Designing a nanobody against an ABM domain-containing protein

The surface this nanobody covers belongs to an ABM domain-containing protein from Pseudomonadota. It spans helices, a loop and a stretch of strand, mixing hydrophobic side chains with charged and polar ones. All structures and outcomes here are computed, not measured: each effect on binding is a prediction from a modelled interface.

Target sequence: MTAPITVIAQIKLAKGKTEKDLLTASDAFEVGFASKQPGILRRELVRKPDGTYLDVVKFRSANDMDVVIEKEKTSEICHAFFSVMDMTDEEFEVCQSLKTYE

Starting nanobody: QLQLVESGGGLVQAGGSMRLSCAASGSVIVYGEGWHRQAPGKQRELVAAIRFEVTYYDDSVKGRFTISRDNTKNTVYLQMNSLKVEDTAVYYCARKAVSGGYIQTYWGQGTQVTVSS

Here is the predicted structure of the unmutated complex.
């Protein structure tokens, strides 16, 4: 077991999609997939000043992120979520989670 | 480690077809795959991408190019039909891979595609 990580995923809307589409897809993703993953500890979806978004995800460990991504390959709910996003500029930052205050 | 080997480039007449292949060796979780191209004096641009079942195509190639994946060969293809002189570029395959929570993009060395009129 390694330390928790925080992944900061950039999201841009696919052509013709709205923030409402993103929020609807994010809700479905949370209920149908993310909340069922013991390796996903926390998600927060935020809007940046430039109108793009970040999905900030805390994973229990780096290995847990690998497990989640493998499960995403066969999940129709995950694919529906990805379909509202523009794949041309998707970038992730993988960070070590030093402290979390709630 | 992931090594990418591209093949299939070369010279073709306008209106012709060509298939590019990108075979990968190594054991990593592949998150997404794509083809980029770079014409002389221009920035590298994404041409097509595939992530699981979701595909993307640049408007300039929609209806002419098709990206596909053969999981048994760990190979990604770009079928290019109705080629135009404007498609002349070095084509690069790219794969985003995940290992130990680390996401890294691996690039092929590029293959030249030249479309003559």
């Amino acid at each position: 077991m390694t330390a928790p990580i925080t992944v900061i995923a950039q999201i841009k809307l696919a052509k013709g999609k709205t923030e409402k589409d993103l929020l609807t897809a994010s809700d479905a993703f949370e209920v149908g997939f993310a909340s069922k993953q013991p390796g996903i500890l926390r998600r927060e979806l935020v809007r940046k000043p430039d109108g793009t978004y970040l999905d900030v995800v805390k994973f229990r460990s780096a290995n847990d992120m690998d497990v989640v991504i493998e499960k995403e390959k066969t999940s129709e709910i995950c694919h529906a979520f990805f379909s509202v996003m523009d794949m041309t500029d998707e970038e992730f930052e993988v960070c070590q989670s030093l402290k979390t205050y709630e | 480690q992931l090594q990418l080997v591209e093949s299939g480039g070369g010279l073709v007449q306008a209106g012709g077809s060509m298939r590019l292949s990108c075979a990968a060796s190594g054991s990593v979780i592949v998150y997404g795959e794509g083809w980029h191209r770079q014409a002389p004096g221009k920035q590298r641009e994404l041409v097509a991408a595939i992530r699981f079942e979701v595909t993307y195509y640049d408007d300039s190639v929609k209806g002419r190019f098709t990206i596909s994946r053969d999981n048994t060969k760990n190979t990604v293809y770009l079928q290019m039909n109705s080629l135009k002189v404007e498609d002349t570029a070095v084509y690069y395959c790219a794969r985003k891979a995940v290992s130990g929570g680390y996401i890294q993009t691996y690039w092929g060395q590029g293959t030249q595609v030249t479309v003559s009129s």

Each variant is built on the best design so far, called the template, and compared with it. Mutations are always in the nanobody, whose binding loops are CDR1, CDR2 and CDR3.

What does Gly100→Val do in CDR3? The starting design cannot be placed reliably on the target, so the glycine has no known partners. Computed binding goes up, and the mutation is kept. Val100 only grazes the target's Ala62 and Asp66, so it may help more by restricting the loop's flexibility than by adding contact.

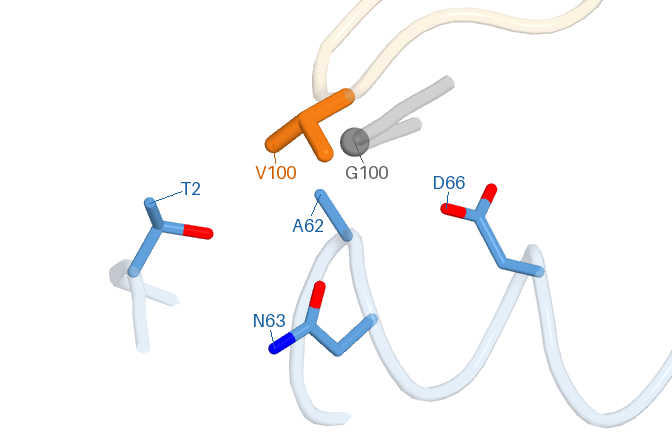
Gly100→Val, with the old residue gray, the new one orange, and the target's Thr2, Ala62, Asn63 and Asp66 blue. The close-ups each come from a single predicted structure, whose polar contacts are dashed; the text counts only contacts that most of the models share.

How does Val30→Tyr fare, at a CDR1 position with no consistent target partner? It is predicted to be advantageous and joins the template. Tyr30 has no consistent partner either, but the pose shifts. The nanobody's His36 gains hydrogen bonds to target Asp86 and Thr88, and its Glu45 replaces its Asp59 in a salt bridge with target Lys15, while some CDR2 packing is lost. The benefit appears indirect.

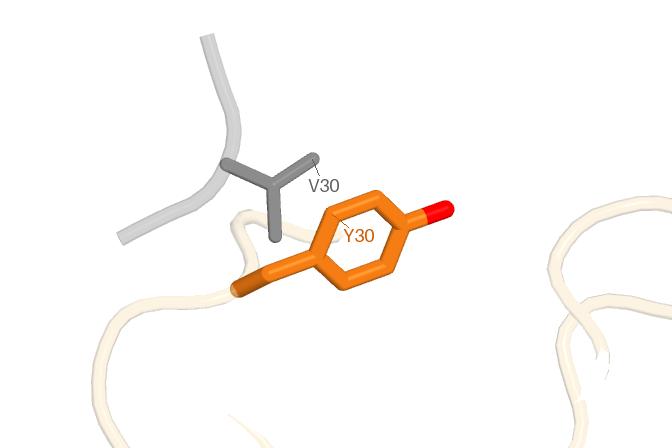
Val30→Tyr, with no target residue near enough to be drawn.

What follows from Phe52→Tyr + Tyr102→His + Ile103→Leu? In CDR2, Phe52 lies against target Ile69, Lys73 and Phe82. In CDR3, Tyr102 touches target Glu93, and Ile103 meets target Phe92 through packing and a hydrogen bond between backbones. Predicted binding is greatly reduced, and the template stays. No reliable pose emerges. A hydroxyl at position 52 may be costly to bury, but no single mutation can be blamed.

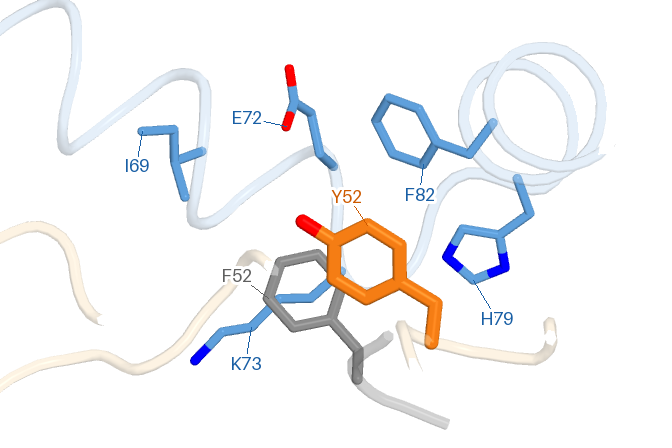
Phe52→Tyr among the target's Ile69, Glu72, Lys73, His79 and Phe82.

What is the effect of Gly32→Gln + Val54→Leu + Gln104→Tyr, one in each loop? Gly32 brushes target Met87 and Thr88, Val54 rests on target His79, and Gln104 has no regular contact. Computed binding goes up, and all three are carried forward. In a shifted pose, Gln32 lies against target Met87 and hydrogen-bonds to its backbone, Leu54 covers target Phe82 and Ser83, and Tyr104 stays free. The nanobody's Ile29 and Tyr30 gain contacts as its Tyr31 and His36 lose hydrogen bonds. Longer side chains at 32 and 54 plausibly improve the fit, though the credit is shared.

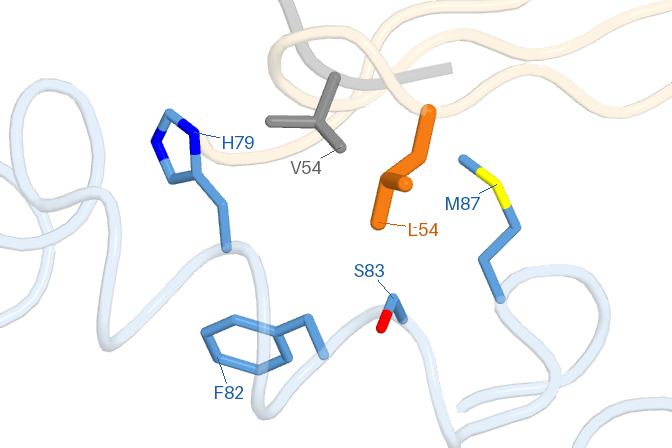
Val54→Leu beside the target's His79, Phe82, Ser83 and Met87.

What happens with Arg51→Tyr in CDR2, where the arginine forms a salt bridge with target Glu90? The mutation is predicted to be very damaging and is dropped. The variant cannot be placed with confidence. Tyrosine is uncharged, so the lost pairing with the target's carboxylate is the likely cause.

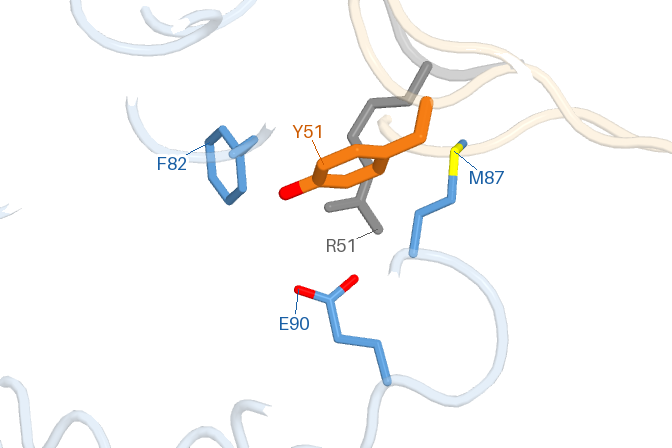
Arg51→Tyr laid onto the template's pose, near the target's Phe82, Met87 and Glu90.

How does Tyr30→Leu + Tyr31→Phe + Tyr56→Asn compare? Tyr30 leans on target Lys73 and hydrogen-bonds to it through its own backbone, Tyr31 meets target Phe92, and Tyr56 in CDR2 covers target Met87 and Thr88. Predicted binding is reduced, so the template stands. Leu30 retains only the backbone bond, Phe31 moves to target Ile69, and Asn56 reaches only target Thr88. The nanobody's Gln32 also loses its hydrogen bond. A looser hold around target Met87 may contribute.

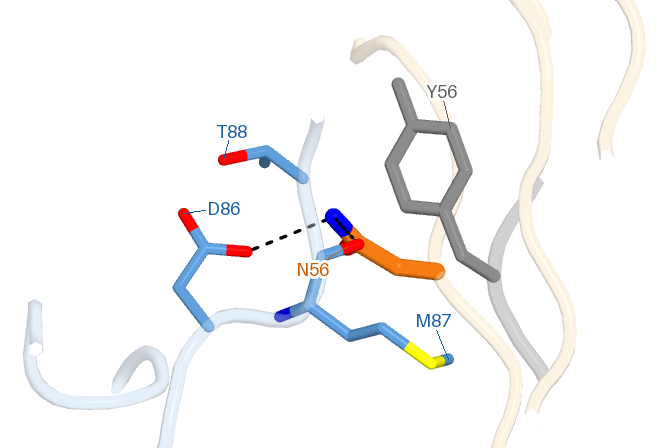
Tyr56→Asn next to the target's Asp86, Met87 and Thr88.

What does Tyr30→Ser do alone, removing the ring that leans on target Lys73? It is predicted to be tolerated, with essentially no change, and the template keeps tyrosine. Ser30 preserves the backbone hydrogen bond to that lysine, although the bond from Gln32 to target Met87 disappears. In this pose, the backbone at position 30 seems to matter more than the ring.

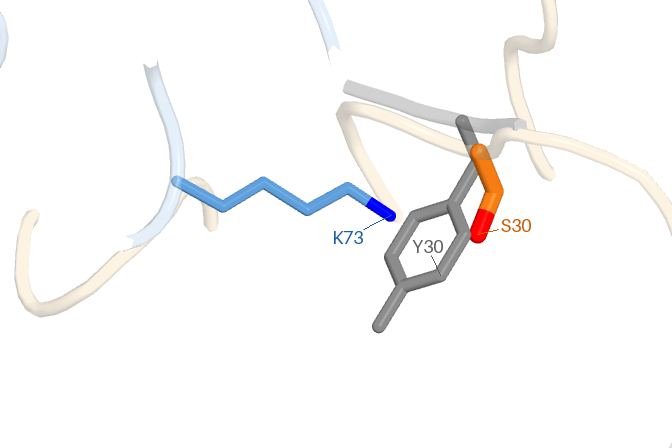
Tyr30→Ser beside the target's Lys73.

How does Leu54→Trp work out, where leucine sits on target Phe82 and Ser83? Computed binding goes down sharply, and leucine stays. Trp54 lies on target Met87 and Thr88 instead, and the nanobody's Gln32 and Tyr56 lose their packing against that methionine. The indole is probably too bulky for leucine's place and displaces its neighbours, which new contacts elsewhere do not offset.

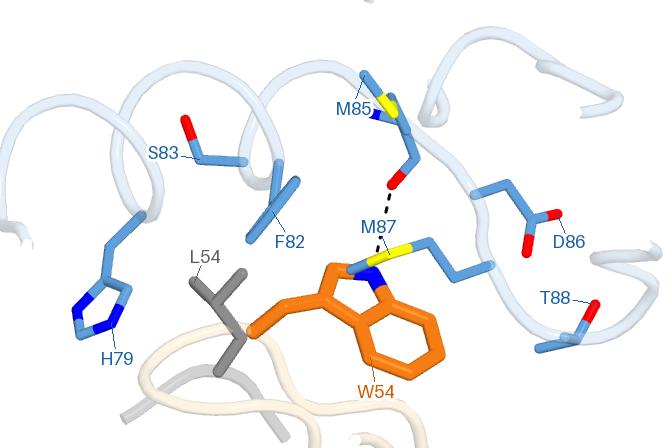
Leu54→Trp with target residues including Phe82, Ser83, Met87 and Thr88.

What comes of Ile29→Tyr + Tyr30→Leu + Gly101→Glu? Ile29 in CDR1 contacts target Asp66 and Ile69, Tyr30 engages target Lys73, and Gly101 in CDR3 skims target Ala62, Asp66 and Val94. The set is predicted to be strongly damaging and is discarded. Tyr29 moves to target Lys73, while Leu30 and Glu101 make no lasting contact. Extra bulk at 29, or repulsion between Glu101 and target Asp66, could be responsible.

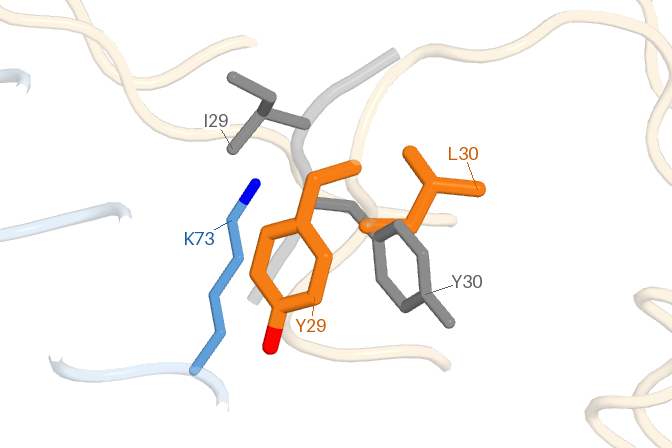
Ile29→Tyr + Tyr30→Leu near the target's Lys73, with the template laid onto the variant's pose.

What about Tyr31→His + Tyr56→Trp, replacing the ring on target Phe92 and the ring on target Met87 and Thr88? Computed binding goes down, and neither is kept. His31 turns to hydrogen-bond with target Glu90, while Trp56 keeps the same partners. Backbone bonds from Tyr30 to target Lys73 and from Val100 to target Asp66 are lost, suggesting that the new polar contact comes at the expense of the wider fit.

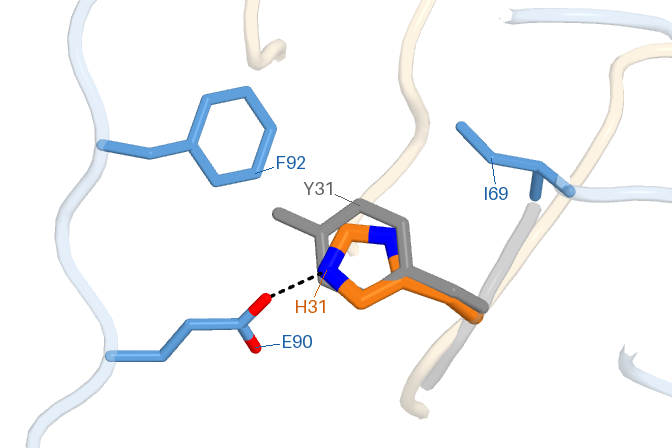
Tyr31→His near the target's Ile69, Glu90 and Phe92.

What does Tyr31→Ala do, taking away the ring that meets target Phe92? Predicted binding is greatly reduced, so tyrosine remains. Ala31 has no stable contact, Tyr30 loses its bond to target Lys73, and Gln32 its packing against target Met87. The ring probably both covers hydrophobic surface and helps position CDR1.

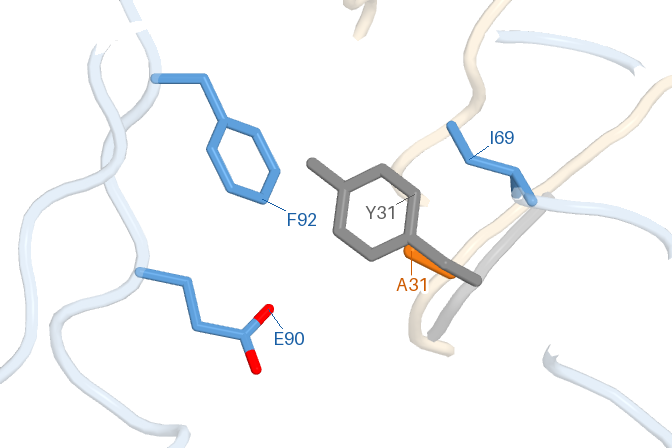
Tyr31→Ala near the target's Ile69, Glu90 and Phe92.

How does Tyr30→Phe + Tyr56→Phe fare, removing a hydroxyl from the ring on target Lys73 and from the ring on target Met87 and Thr88? Computed binding goes down steeply, and the template is retained. There is no dependable pose to inspect, and the earlier contacts, which show no hydrogen bond from either hydroxyl to the target, do not explain the drop.

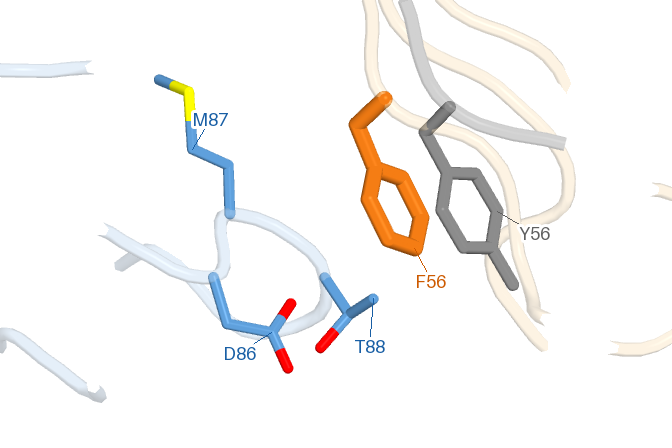
Tyr56→Phe next to the target's Asp86, Met87 and Thr88.

What is the result of Gly101→Asn, where glycine lightly contacts target Ala62, Asp66 and Val94? It is predicted to be highly damaging and is set aside. Asn101 brushes only target Val94, and neighbouring Val100 loses its backbone bond to target Asp66. Glycine likely permits a close approach or backbone shape that larger residues hinder, which also fits the variant containing Glu101.

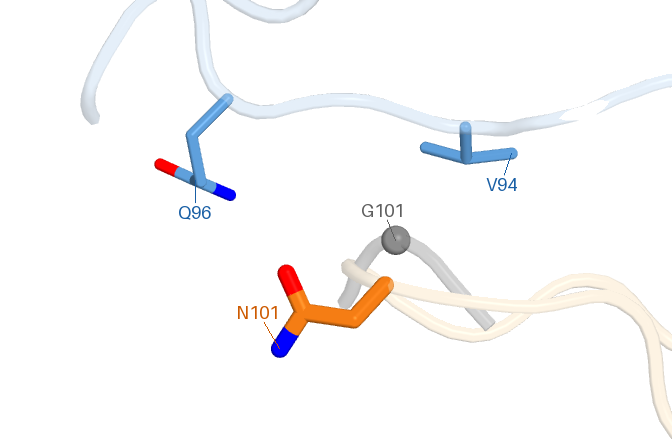
Gly101→Asn near the target's Val94 and Gln96, with the template laid onto the variant's pose.

What happens when Leu54→Val + Val100→Gly restores two starting residues? Leu54 covers target Phe82 and Ser83, and the Val100 backbone bonds to target Asp66. Predicted binding is much reduced, and the template holds. Gly100 keeps that bond, while Val54 touches target His79, Ser83 and Met87 but misses Phe82. The nanobody's Gln32 loses its hold on target Met87. Poorer packing and a more flexible CDR3 may both contribute.

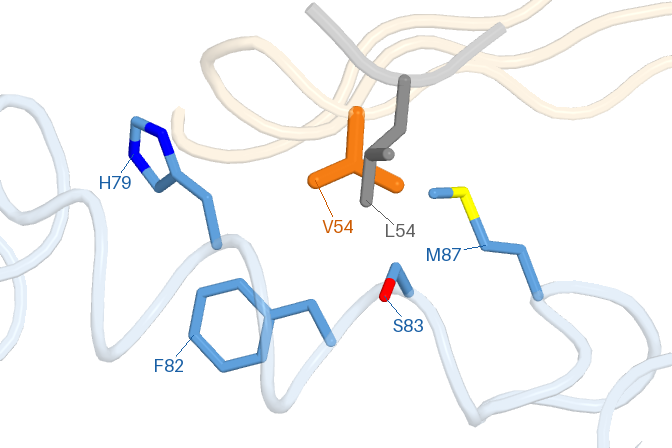
Leu54→Val beside the target's His79, Phe82, Ser83 and Met87.

How does Leu54→Val + Val98→Phe turn out? Leu54 again starts on target Phe82 and Ser83, and Val98 in CDR3 sits against target Met65 and Ile69. The pair is predicted to be damaging and is not adopted. Phe98 adds target Phe92 and Val94, and Val54 meets target Phe82 and Met87, but Gln32 leaves target Met87 and Phe52 leaves target Lys73. The added hydrophobic contact apparently fails to repay those losses.

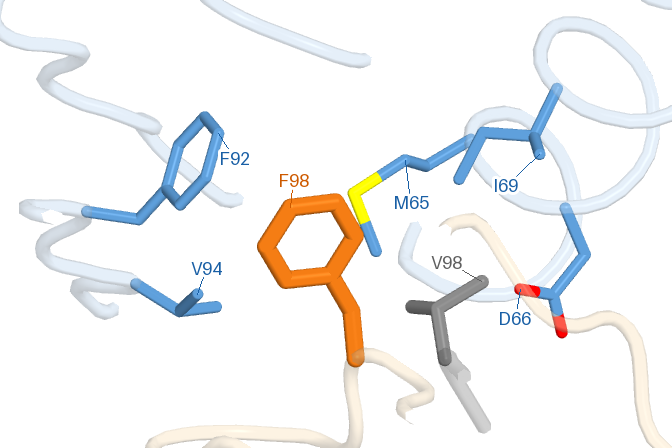
Val98→Phe among the target's Met65, Asp66, Ile69, Phe92 and Val94.

What does Val98→Arg do at that same contact with target Met65 and Ile69? Computed binding goes down by a wide margin, so valine stays. No convincing pose is found. A long, charged side chain probably suits this hydrophobic patch poorly, even with target Asp66 nearby.

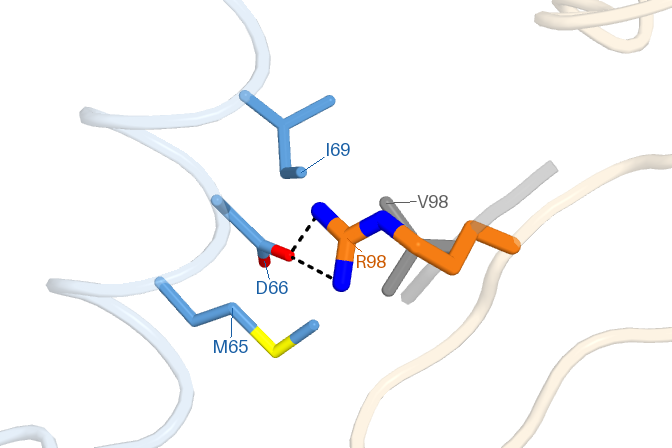
Val98→Arg beside the target's Met65, Asp66 and Ile69.

What follows from Ile29→Met, where isoleucine rests on target Asp66 and Ile69? Predicted binding is sharply reduced, and the mutation is dropped. Met29 keeps only target Asp66, and Gln32 loses both its packing and its hydrogen bond with target Met87. Branched isoleucine may seat CDR1 better than flexible methionine does.

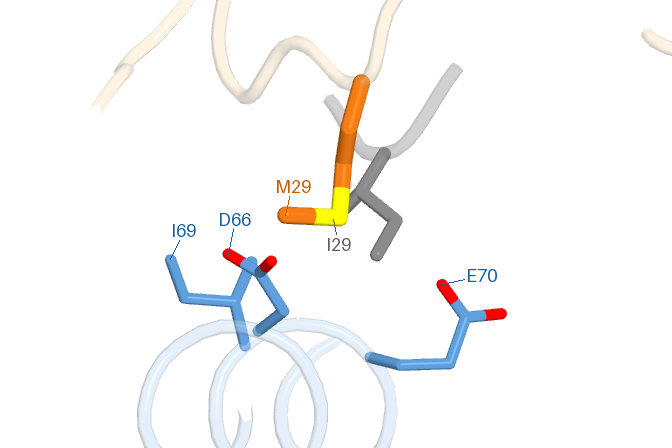
Ile29→Met near the target's Asp66, Ile69 and Glu70.

How does Ala49→Arg + Arg51→Tyr fare in CDR2? Ala49 just reaches target Met87, and Arg51 pairs with target Glu90. The combination is predicted to be severely damaging, leaving the template in place. As with Tyr51 alone, the pose is uncertain, so an arginine at 49 does not appear to replace the one at 51.

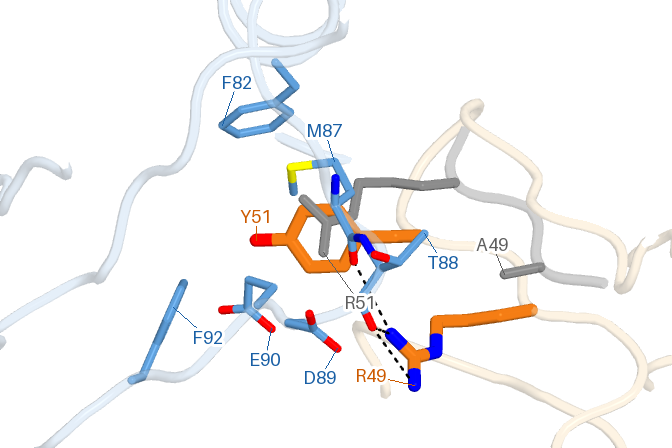
Ala49→Arg + Arg51→Tyr with target residues including Phe82, Met87, Asp89 and Glu90.

What is the effect of Ser99→Asn + Tyr102→Glu in CDR3? Ser99 grazes target Asp66, and Tyr102 has no regular partner in this pose. Predicted binding is improved, and both enter the template. Asn99 still only grazes that aspartate, and Glu102 stays free. Val98 gains contact with target Asp66, while Ile29 loses target Ile69. These small shifts do not clearly explain the gain or single out either mutation.

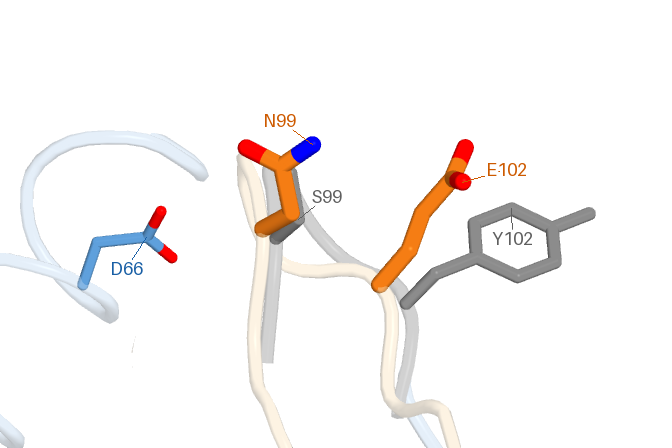
Ser99→Asn + Tyr102→Glu with the target's Asp66.

The best design overall carries Val30→Tyr + Gly32→Gln + Val54→Leu + Ser99→Asn + Gly100→Val + Tyr102→Glu + Gln104→Tyr. Its predicted binding is greatly improved over the start, and its interface is modelled with moderate confidence.

Final nanobody: QLQLVESGGGLVQAGGSMRLSCAASGSVIYYQEGWHRQAPGKQRELVAAIRFELTYYDDSVKGRFTISRDNTKNTVYLQMNSLKVEDTAVYYCARKAVNVGEIYTYWGQGTQVTVSS

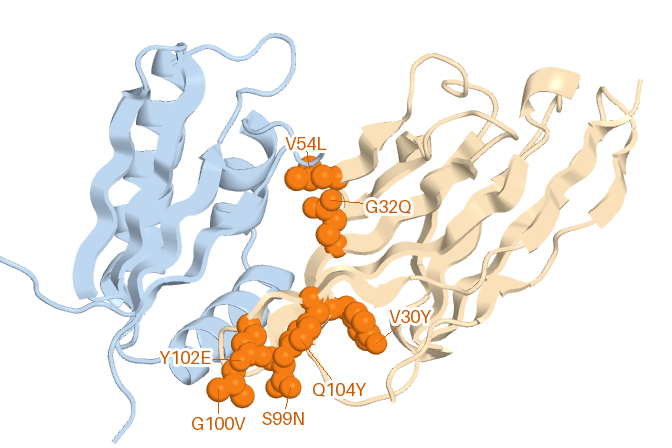
The whole final complex, with the target pale blue, the nanobody pale orange, and side chains that differ from the start as orange spheres.

For this target, the predictions favor hydrophobic side chains of closely matched size, supported by well-placed polar contacts. On the target's helices, they favor branched Ile29 against target Asp66, compact Val98 on target Met65 and Ile69, and Phe52 and Leu54 around target Phe82, with Glu53 hydrogen-bonding to target His79. The nanobody's backbone bonds to target Lys73 from position 30, where serine also serves, and to target Asp66 from Val100 and Gly101.

Along the target's loop and strand, the predictions favor positively charged Arg51 opposite target Glu90, Gln32 bonding to the backbone of target Met87, Tyr56 over target Met87 and Thr88, and aromatic Tyr31 with Ile103 on target Phe92. They argue against removing the charge at 51 or the ring at 31, and against tryptophan at 54, arginine at 98, methionine at 29, replacing Gly101, or changing both Tyr30 and Tyr56 to phenylalanine.